# Reshaping a nanobody interface on a YopX domain

The target is a YopX domain-containing protein from Tamlana carrageenivorans. Its binding site, formed by loops, strands and a helical stretch, mixes acidic side chains with hydrophobic patches and a lysine.

Target sequence: MDREIKFRFWDKTLNKMIYRALLPYDCEHKDIKVMQFTGFKDCKGVDIYEGDILTSIDIFDKSEQVYWCETYGGWMLDMTDSQDQKDGTVLGSDLEDFQFYVSGNIYENK

Starting nanobody: QVQLVESGGGLVQVGGSLRLSCVVSGSYGGKNRMGWYRQAPGKRREMVADISNDGNTYYAGSVKGRFTISRDNAKKTSYLQMNNVKPEDTGVYYCRLRALFSYWGQGTQVTVSS

The two are predicted to dock like this:
């Protein structure tokens, strides 16, 4: 099974999200934030990236951020209910059981 | 090996009340959420209620004001108090533990009769 590897970039100077191939300068530029494609799609077929905010179709009030968890070594949904440490669940597991859609991301939908 | 066992399902008359319980056994780490979901014949499974480790609750609009979720962390148990039940509340009710992974019970039937 071939895994698609691609990125998107938040350009802080332009205040704009950019979808293109990764260049060497992207990893070193302080005004560029690189976000990785997770390999998953939402219920509408939209690619899910690092930093996306997902909303459950079943519960319209609940929005959770996609992040990389160093401890688990994988993509997670942020279930944090308080100001303490992040508390997450495995992204792929939740997508299998319920439908989520991308409702924003940490840069565009403030 | 995490196991969830539901109890308290059965037949209840319209306008009546029923209390469901879910006992979690086994080892799971970290904070978690406990929830109740239901599935009516021919429909997809839907969330009914959800409760965080700290006691914050969420409810589906169709049950808000009628159902109450609670949990006892020492007993590893969640409860769903169903009041003023309606025919549309009929279905199989599943408990869920949402931790690093999600775990489900086998389901308990609730049937609302007139």
């Amino acid at each position: 099974m071939d895994r698609e590897i691609k990125f998107r970039f938040w350009d802080k100077t332009l205040n704009k999200m950019i979808y293109r191939a990764l260049l060497p300068y992207d990893c070193e530029h302080k005004d560029i934030k690189v976000m990785q494609f997770t390999g998953f799609k939402d219920c509408k077929g939209v690619d899910i990236y690092e930093g996306d905010i997902l909303t459950s179709i079943d519960i319209f009030d609940k929005s959770e951020q996609v992040y990389w968890c160093e401890t688990y070594g994988g993509w997670m949904l942020d279930m944090t209910d308080s100001q303490d440490q992040k508390d997450g669940t495995v992204l792929g597991s939740d997508l299998e059981d319920f439908q989520f859609y991308v409702s924003g991301n940490i840069y565009e939908n403030k | 090996q995490v196991q969830l066992v539901e109890s308290g399902g059965g037949l209840v008359q319209v306008g009546g009340s029923l209390r469901l319980s879910c006992v979690v056994s086994g080892s799971y780490g970290g904070k978690n959420r406990m929830g109740w979901y239901r599935q009516a014949p021919g429909k997809r499974r839907e969330m009914v209620a959800d409760i965080s480790n700290d006691g914050n609750t969420y409810y589906a609009g169709s049950v808000k004001g009628r159902f109450t979720i609670s949990r006892d962390n020492a007993k590893k148990t969640s409860y769903l108090q169903m009041n003023n039940v309606k025919p549309e509340d009929t279905g199989v009710y599943y408990c869920r533990l949402r931790a690093l992974f999600s775990y489900w019970g086998q389901g308990t039937q609730v049937t609302v009769s007139s």

Residues are numbered sequentially along each chain, without an antibody numbering scheme. Every structure and every gain or loss of affinity described here is a computational estimate, not a measurement. Each mutant is built from the best design so far and compared with it.

## The CDR3 and CDR1 loops

The first mutant, L100T with S102Y, is predicted to bind far more weakly than the starting design. Binder Leu100 originally rests against target Tyr72, Met76 and Val90, while binder Ser102 hydrogen-bonds to target Asp94. The mutant cannot be placed reliably, perhaps because threonine is too short or tyrosine too bulky.

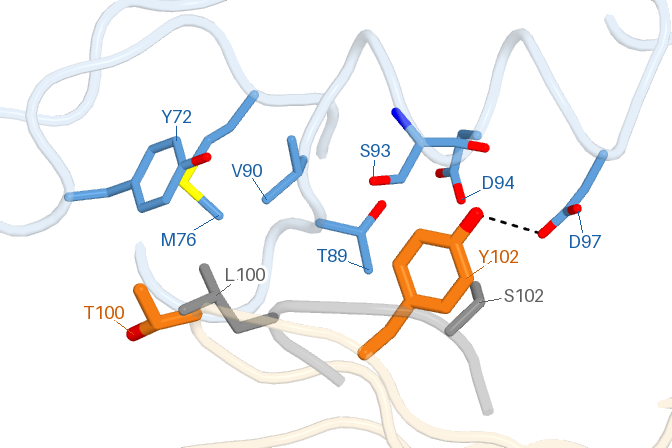
L100T and S102Y near target Tyr72, Val90 and Asp94, with old side chains gray, new ones orange and target residues blue. The close-ups each come from a single predicted structure, whose polar contacts are dashed; the discussion ignores those that don't recur across predictions.

Introducing R33F and R98Y sharply lowers predicted affinity and leaves the binding mode uncertain. Binder Arg33 forms a salt bridge with target Asp81, and binder Arg98 bridges target Glu64 and Asp94. Neutral rings cannot supply that charge pairing.

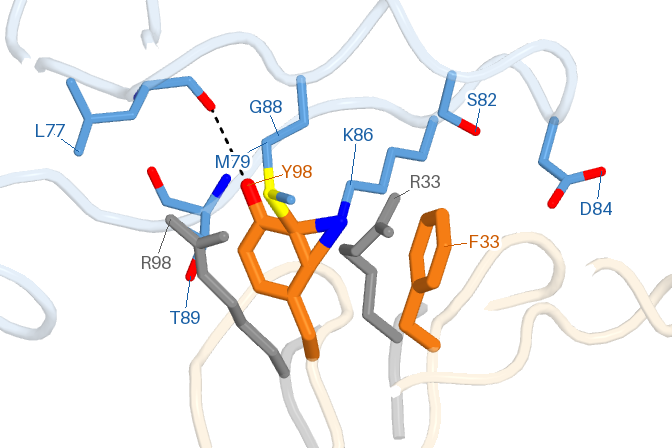
R33F and R98Y with target Leu77, Met79 and Thr89.

The R33Y and A99Y variant is computed to be affinity-reducing. Binder Tyr33 keeps contact with target Met79, but target Asp81 loses its salt bridge and its hydrogen bonds from binder Ser52 and Asn56. Binder Tyr99 only grazes target Thr89, without alanine's backbone hydrogen bond.

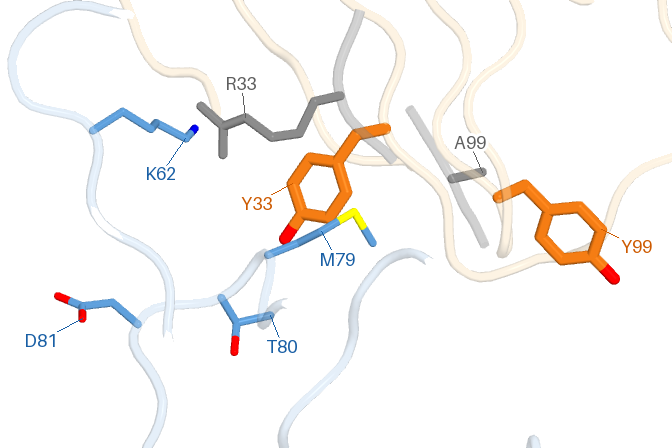
R33Y and A99Y with target Lys62, Met79 and Asp81.

## CDR2 and the charged contacts

The mutant carrying D50E and S102T is expected to bind more weakly than the best design so far. Both replacements preserve their bonds, to target Lys62 and Asp94 respectively. However, binder Arg33 switches from target Asp81 to Asp78, and binder Ser52 releases Asp81, so even conservative changes may unsettle their neighbours.

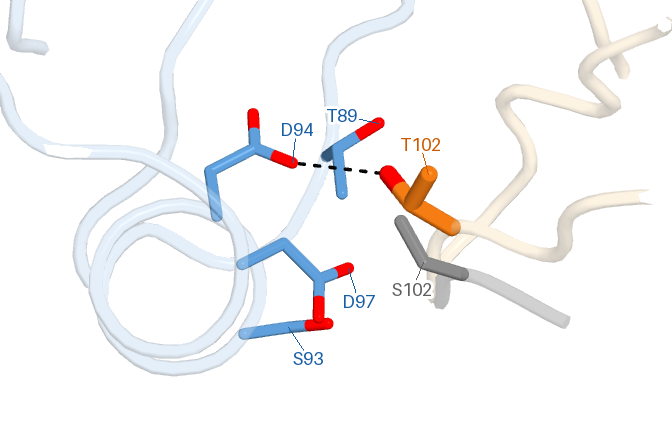
S102T with target Ser93, Asp94 and Asp97.

Making R33I and R98Y together causes a large drop in modelled affinity, with no dependable complex. Isoleucine in place of phenylalanine does not rescue the pair, which again removes the salt bridges to target Asp81, Glu64 and Asp94.

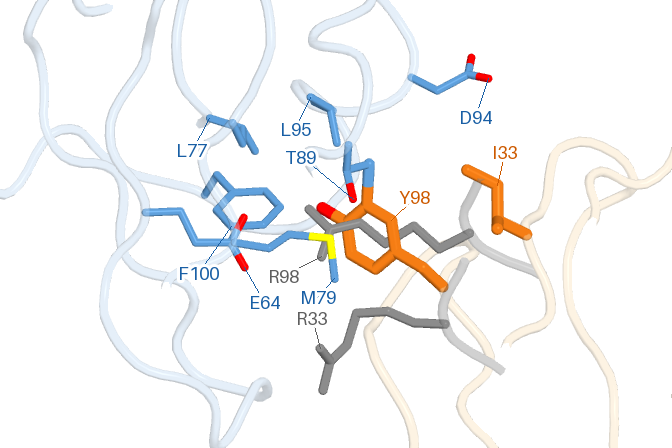
R33I and R98Y with target Glu64, Met79 and Asp94.

Combining R33G with R96A is predicted to be strongly affinity-reducing. Binder Arg96 normally pairs with target Asp94 and lies against target Phe98. The mutant's position is unresolved, and cutting back both long side chains plausibly leaves too little surface in contact.

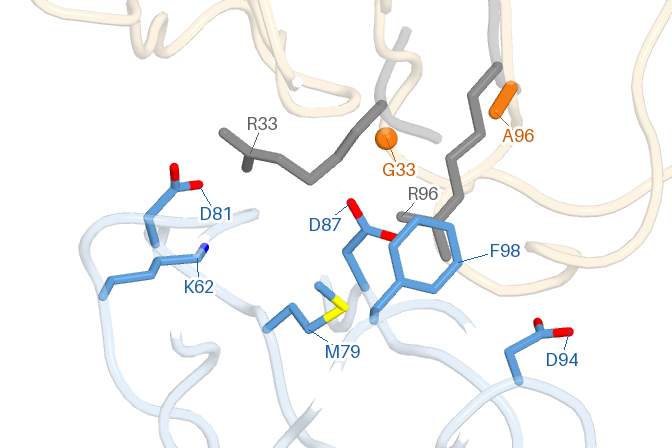
R33G and R96A with target Asp81, Asp94 and Phe98.

With L100D and F101V, the binder is expected to bind much more weakly, and no convincing pose emerges. Binder Leu100 and Phe101 both cover target Tyr72 and Val90. Aspartate would bring a charge that is costly to bury, and valine covers less than a phenyl ring.

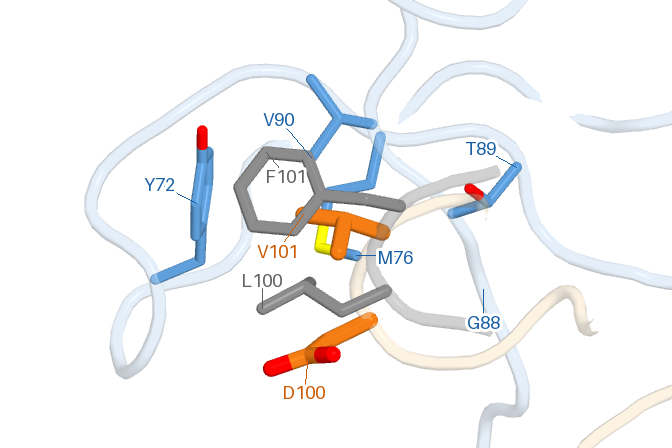
L100D and F101V with target Tyr72, Met76 and Val90.

Introducing R96K and R98S greatly lowers computed affinity and leaves the orientation in doubt. Lysine retains a positive charge, but serine at binder position 98 has neither the charge nor the reach to link target Glu64 and Asp94.

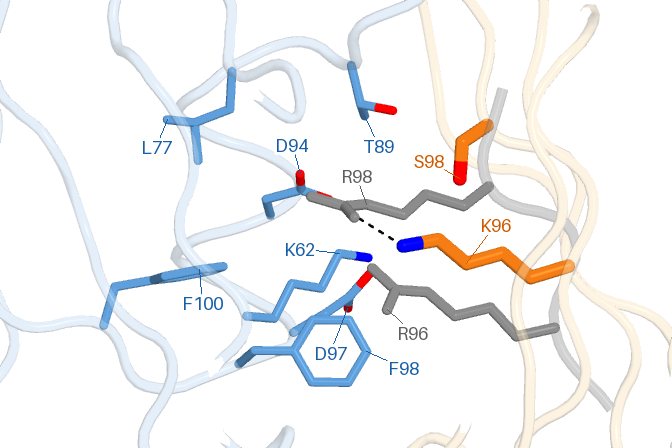
R96K and R98S with target Lys62, Asp94 and Phe98.

The N56V and A99I variant is modelled as affinity-reducing. Valine gives up binder Asn56's hydrogen bond to target Asp81, and binder Ile99 merely brushes target Gly88 and Thr89. Binder positions 99 and 100 both lose their backbone bonds to Thr89, suggesting that bulk at 99 displaces the loop.

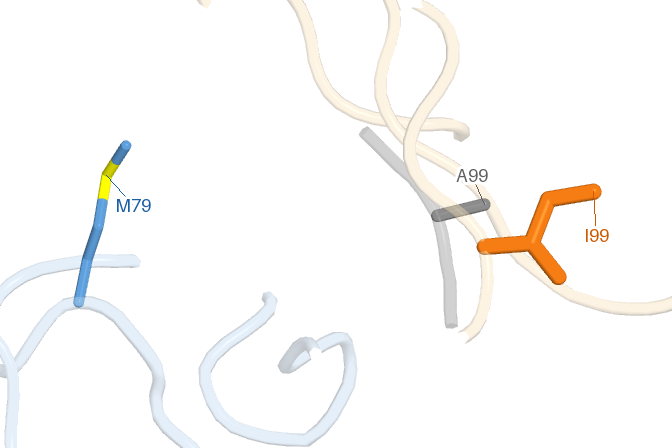
A99I with target Met79.

The next mutant, D50L with R96E, is predicted to bind more weakly, although its placement is unreliable. Leucine cannot reproduce binder Asp50's salt bridge with target Lys62, and glutamate would put a negative charge near target Asp94.

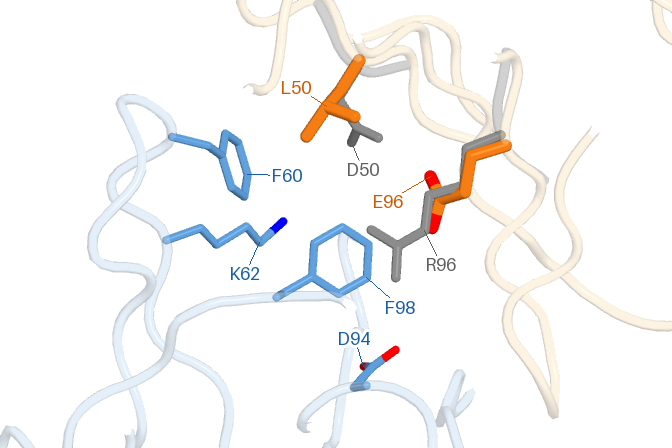
D50L and R96E with target Phe60, Lys62, Asp94 and Phe98.

Adding S52N and L100N lowers expected affinity, without a trustworthy pose. Binder Ser52's hydrogen bond to target Asp81 may be disturbed, and a short polar amide at binder position 100 seems poorly suited to target Tyr72 and Met76.

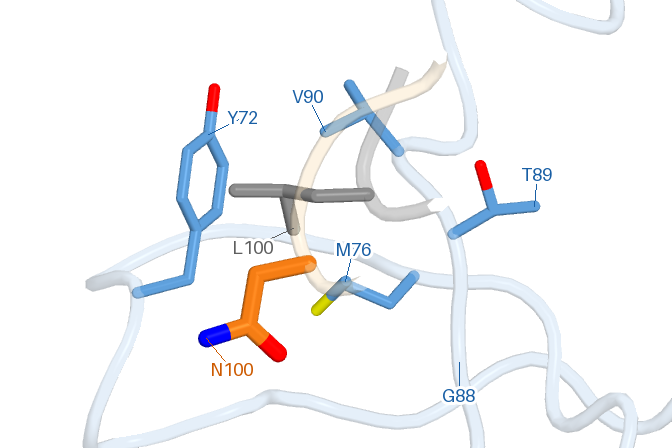
L100N with target Tyr72, Met76 and Val90.

## The aromatic patches and nearby loops

The R96L and L100M variant is computed to be affinity-enhancing, and both replacements are carried forward. Binder Leu96 still meets target Phe98, so the old salt bridge to target Asp94 appears dispensable. Flexible binder Met100 keeps contact with target Tyr72 and Met76, along with the backbone bonds to Thr89 and Val90. Binder Tyr37 also gains a hydrogen bond to the backbone of target Asp58.

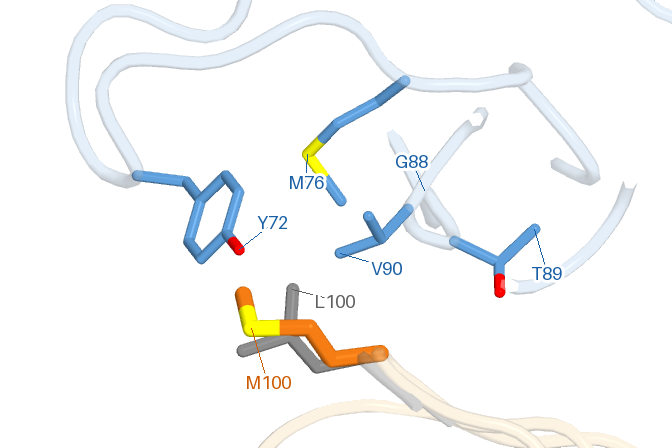
L100M with target Tyr72, Met76, Thr89 and Val90.

The mutant with K31S and Y58N is predicted to bind more strongly than the best design so far, and takes its place. Binder Lys31 simply touches target Asp87, whereas serine adds a hydrogen bond. Binder Asn58 contacts target Phe60 as tyrosine did. The new bond may help, but the two effects cannot be separated.

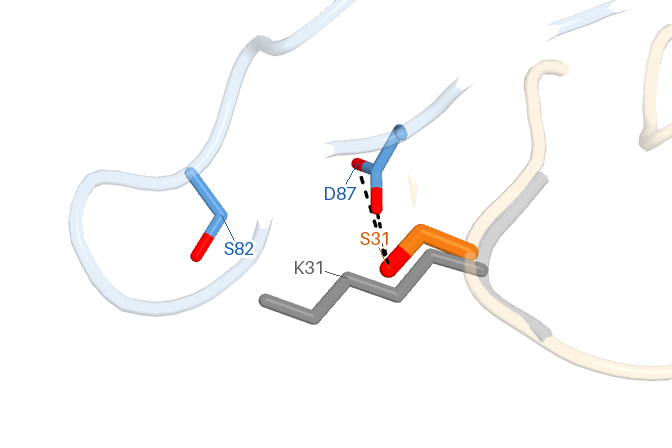
K31S with target Ser82 and Asp87.

Introducing R33Y and M100R raises modelled affinity, and both are kept. Binder Tyr33 lies against target Lys62 and Met79, giving up the Asp81 salt bridge but removing a positive charge beside Lys62. Binder Arg100 loses target Met76 yet retains Tyr72 and the backbone bonds, presumably helped by its long aliphatic stem. R33Y fared worse alongside A99Y, so its partner or background evidently matters.

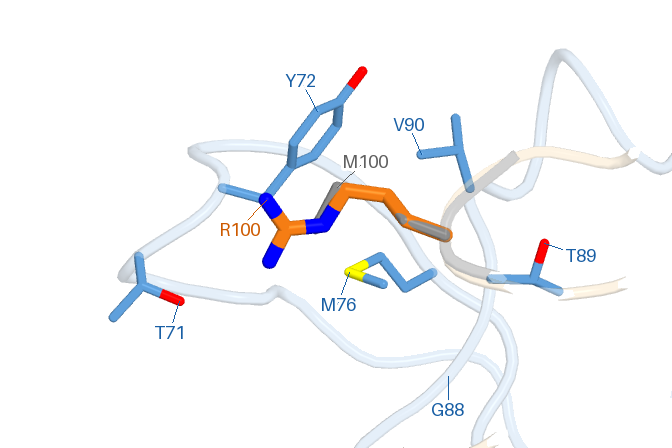
M100R with target Tyr72, Met76, Thr89 and Val90.

## Around target Lys62 and Asp94

Pairing R98T with F101H is predicted to be severely affinity-reducing, and the binding mode becomes uncertain. Threonine cannot replace binder Arg98's salt bridges and is unlikely to span target Ile59 and Met79. Histidine offers target Tyr72 and Val90 a more polar ring.

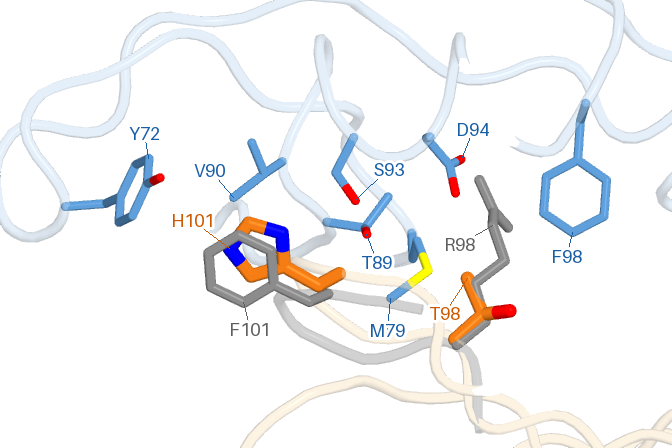
R98T and F101H laid onto the earlier design's pose, with target Tyr72, Val90 and Asp94.

The mutant carrying Y33R and L96V is expected to bind far more weakly. Neither new side chain holds a lasting contact: tyrosine's hold on target Lys62 and Met79 disappears, as does leucine's by now light touch on target Phe98. Binder Asp50 also loses its salt bridge with Lys62. Earlier designs tolerated Arg33, so its return may not be the whole explanation.

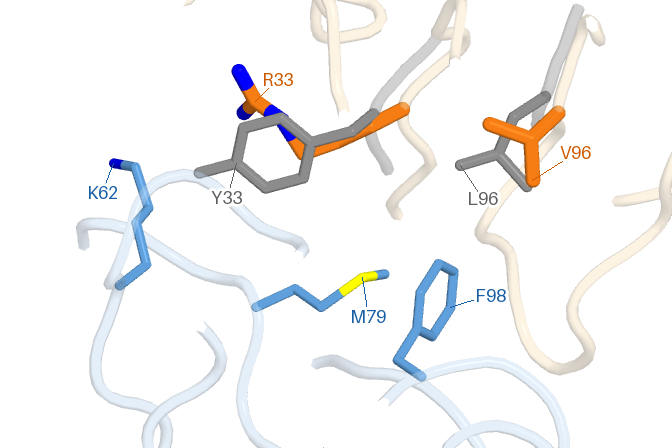
Y33R and L96V with target Lys62, Met79 and Phe98.

Introducing Y33F and R98Y steeply lowers computed affinity and yields no credible pose. Binder position 33 loses only a hydroxyl, making the loss of binder Arg98's charge pairing the likelier cause.

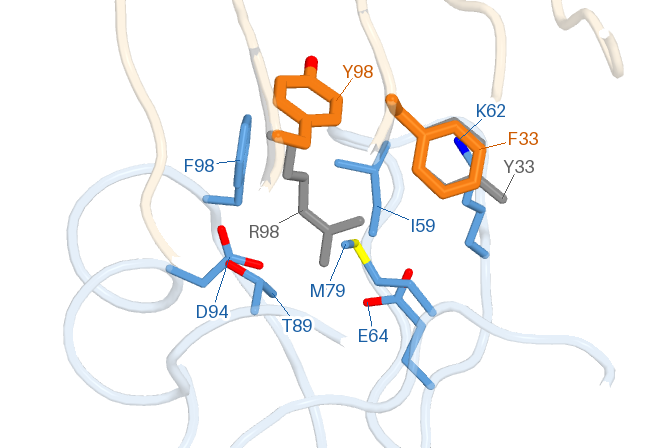
Y33F and R98Y laid onto the earlier design's pose, with target Lys62, Glu64 and Asp94.

The D50E and Y59K variant is modelled as affinity-reducing. Binder Glu50 still meets target Phe60 and Lys62, and binder Lys59 skims Phe60 as tyrosine did. Binder Met47 and Arg98 lose touch with target Ile57 and Ile59 respectively, while Arg98 gains target Phe98. These shifts do not clearly explain the decline.

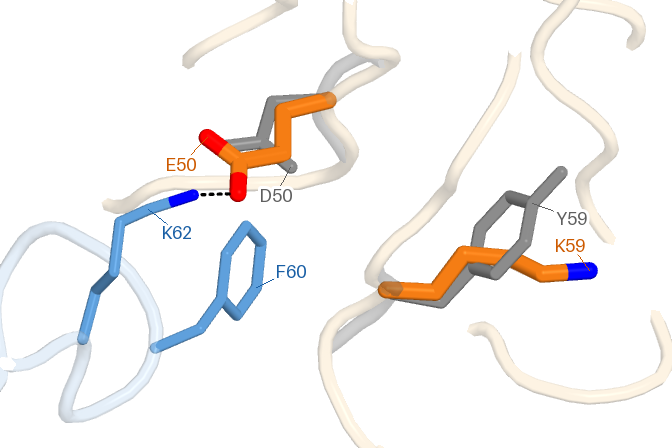
D50E and Y59K with target Phe60 and Lys62.

## What this target wants

The best design overall carries K31S, R33Y, Y58N, R96L and L100R. It is predicted to bind far more strongly than the starting nanobody, through a confidently modelled interface.

Final sequence: QVQLVESGGGLVQVGGSLRLSCVVSGSYGGSNYMGWYRQAPGKRREMVADISNDGNTNYAGSVKGRFTISRDNAKKTSYLQMNNVKPEDTGVYYCLLRARFSYWGQGTQVTVSS

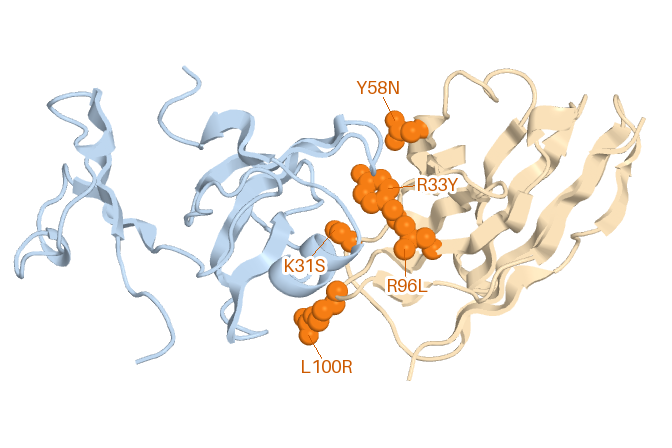
The whole final complex, with the target pale blue, the binder pale orange and side chains that differ from the start as orange spheres.

The predictions favor keeping binder Arg98 against target Glu64 and Asp94, and binder Asp50 against target Lys62. Every mutant that alters either fares worse, though always with a second replacement present.

In the binder's CDR3, they favor small Ala99 and a long side chain at 100, such as methionine or arginine, with backbone bonds to target Thr89 and Val90. Binder Phe101 covers target Tyr72 and Val90, and Ser102 bonds to target Asp94. Binder Leu96 suits the region by target Phe98, which binder Tyr37 and Trp104 also contact.

Elsewhere, the favored binder has a small hydrogen-bonding serine at 31 for target Asp87, an aromatic tyrosine at 33 over target Lys62 and Met79, and Met47 and Asn58 beside target Phe60.

With the caution that all replacements come in pairs, the predictions argue against uncharged residues at binder position 98, bulk at 99, short polar or acidic side chains at 100, smaller residues at 101, and lengthening or neutralizing the aspartate at 50.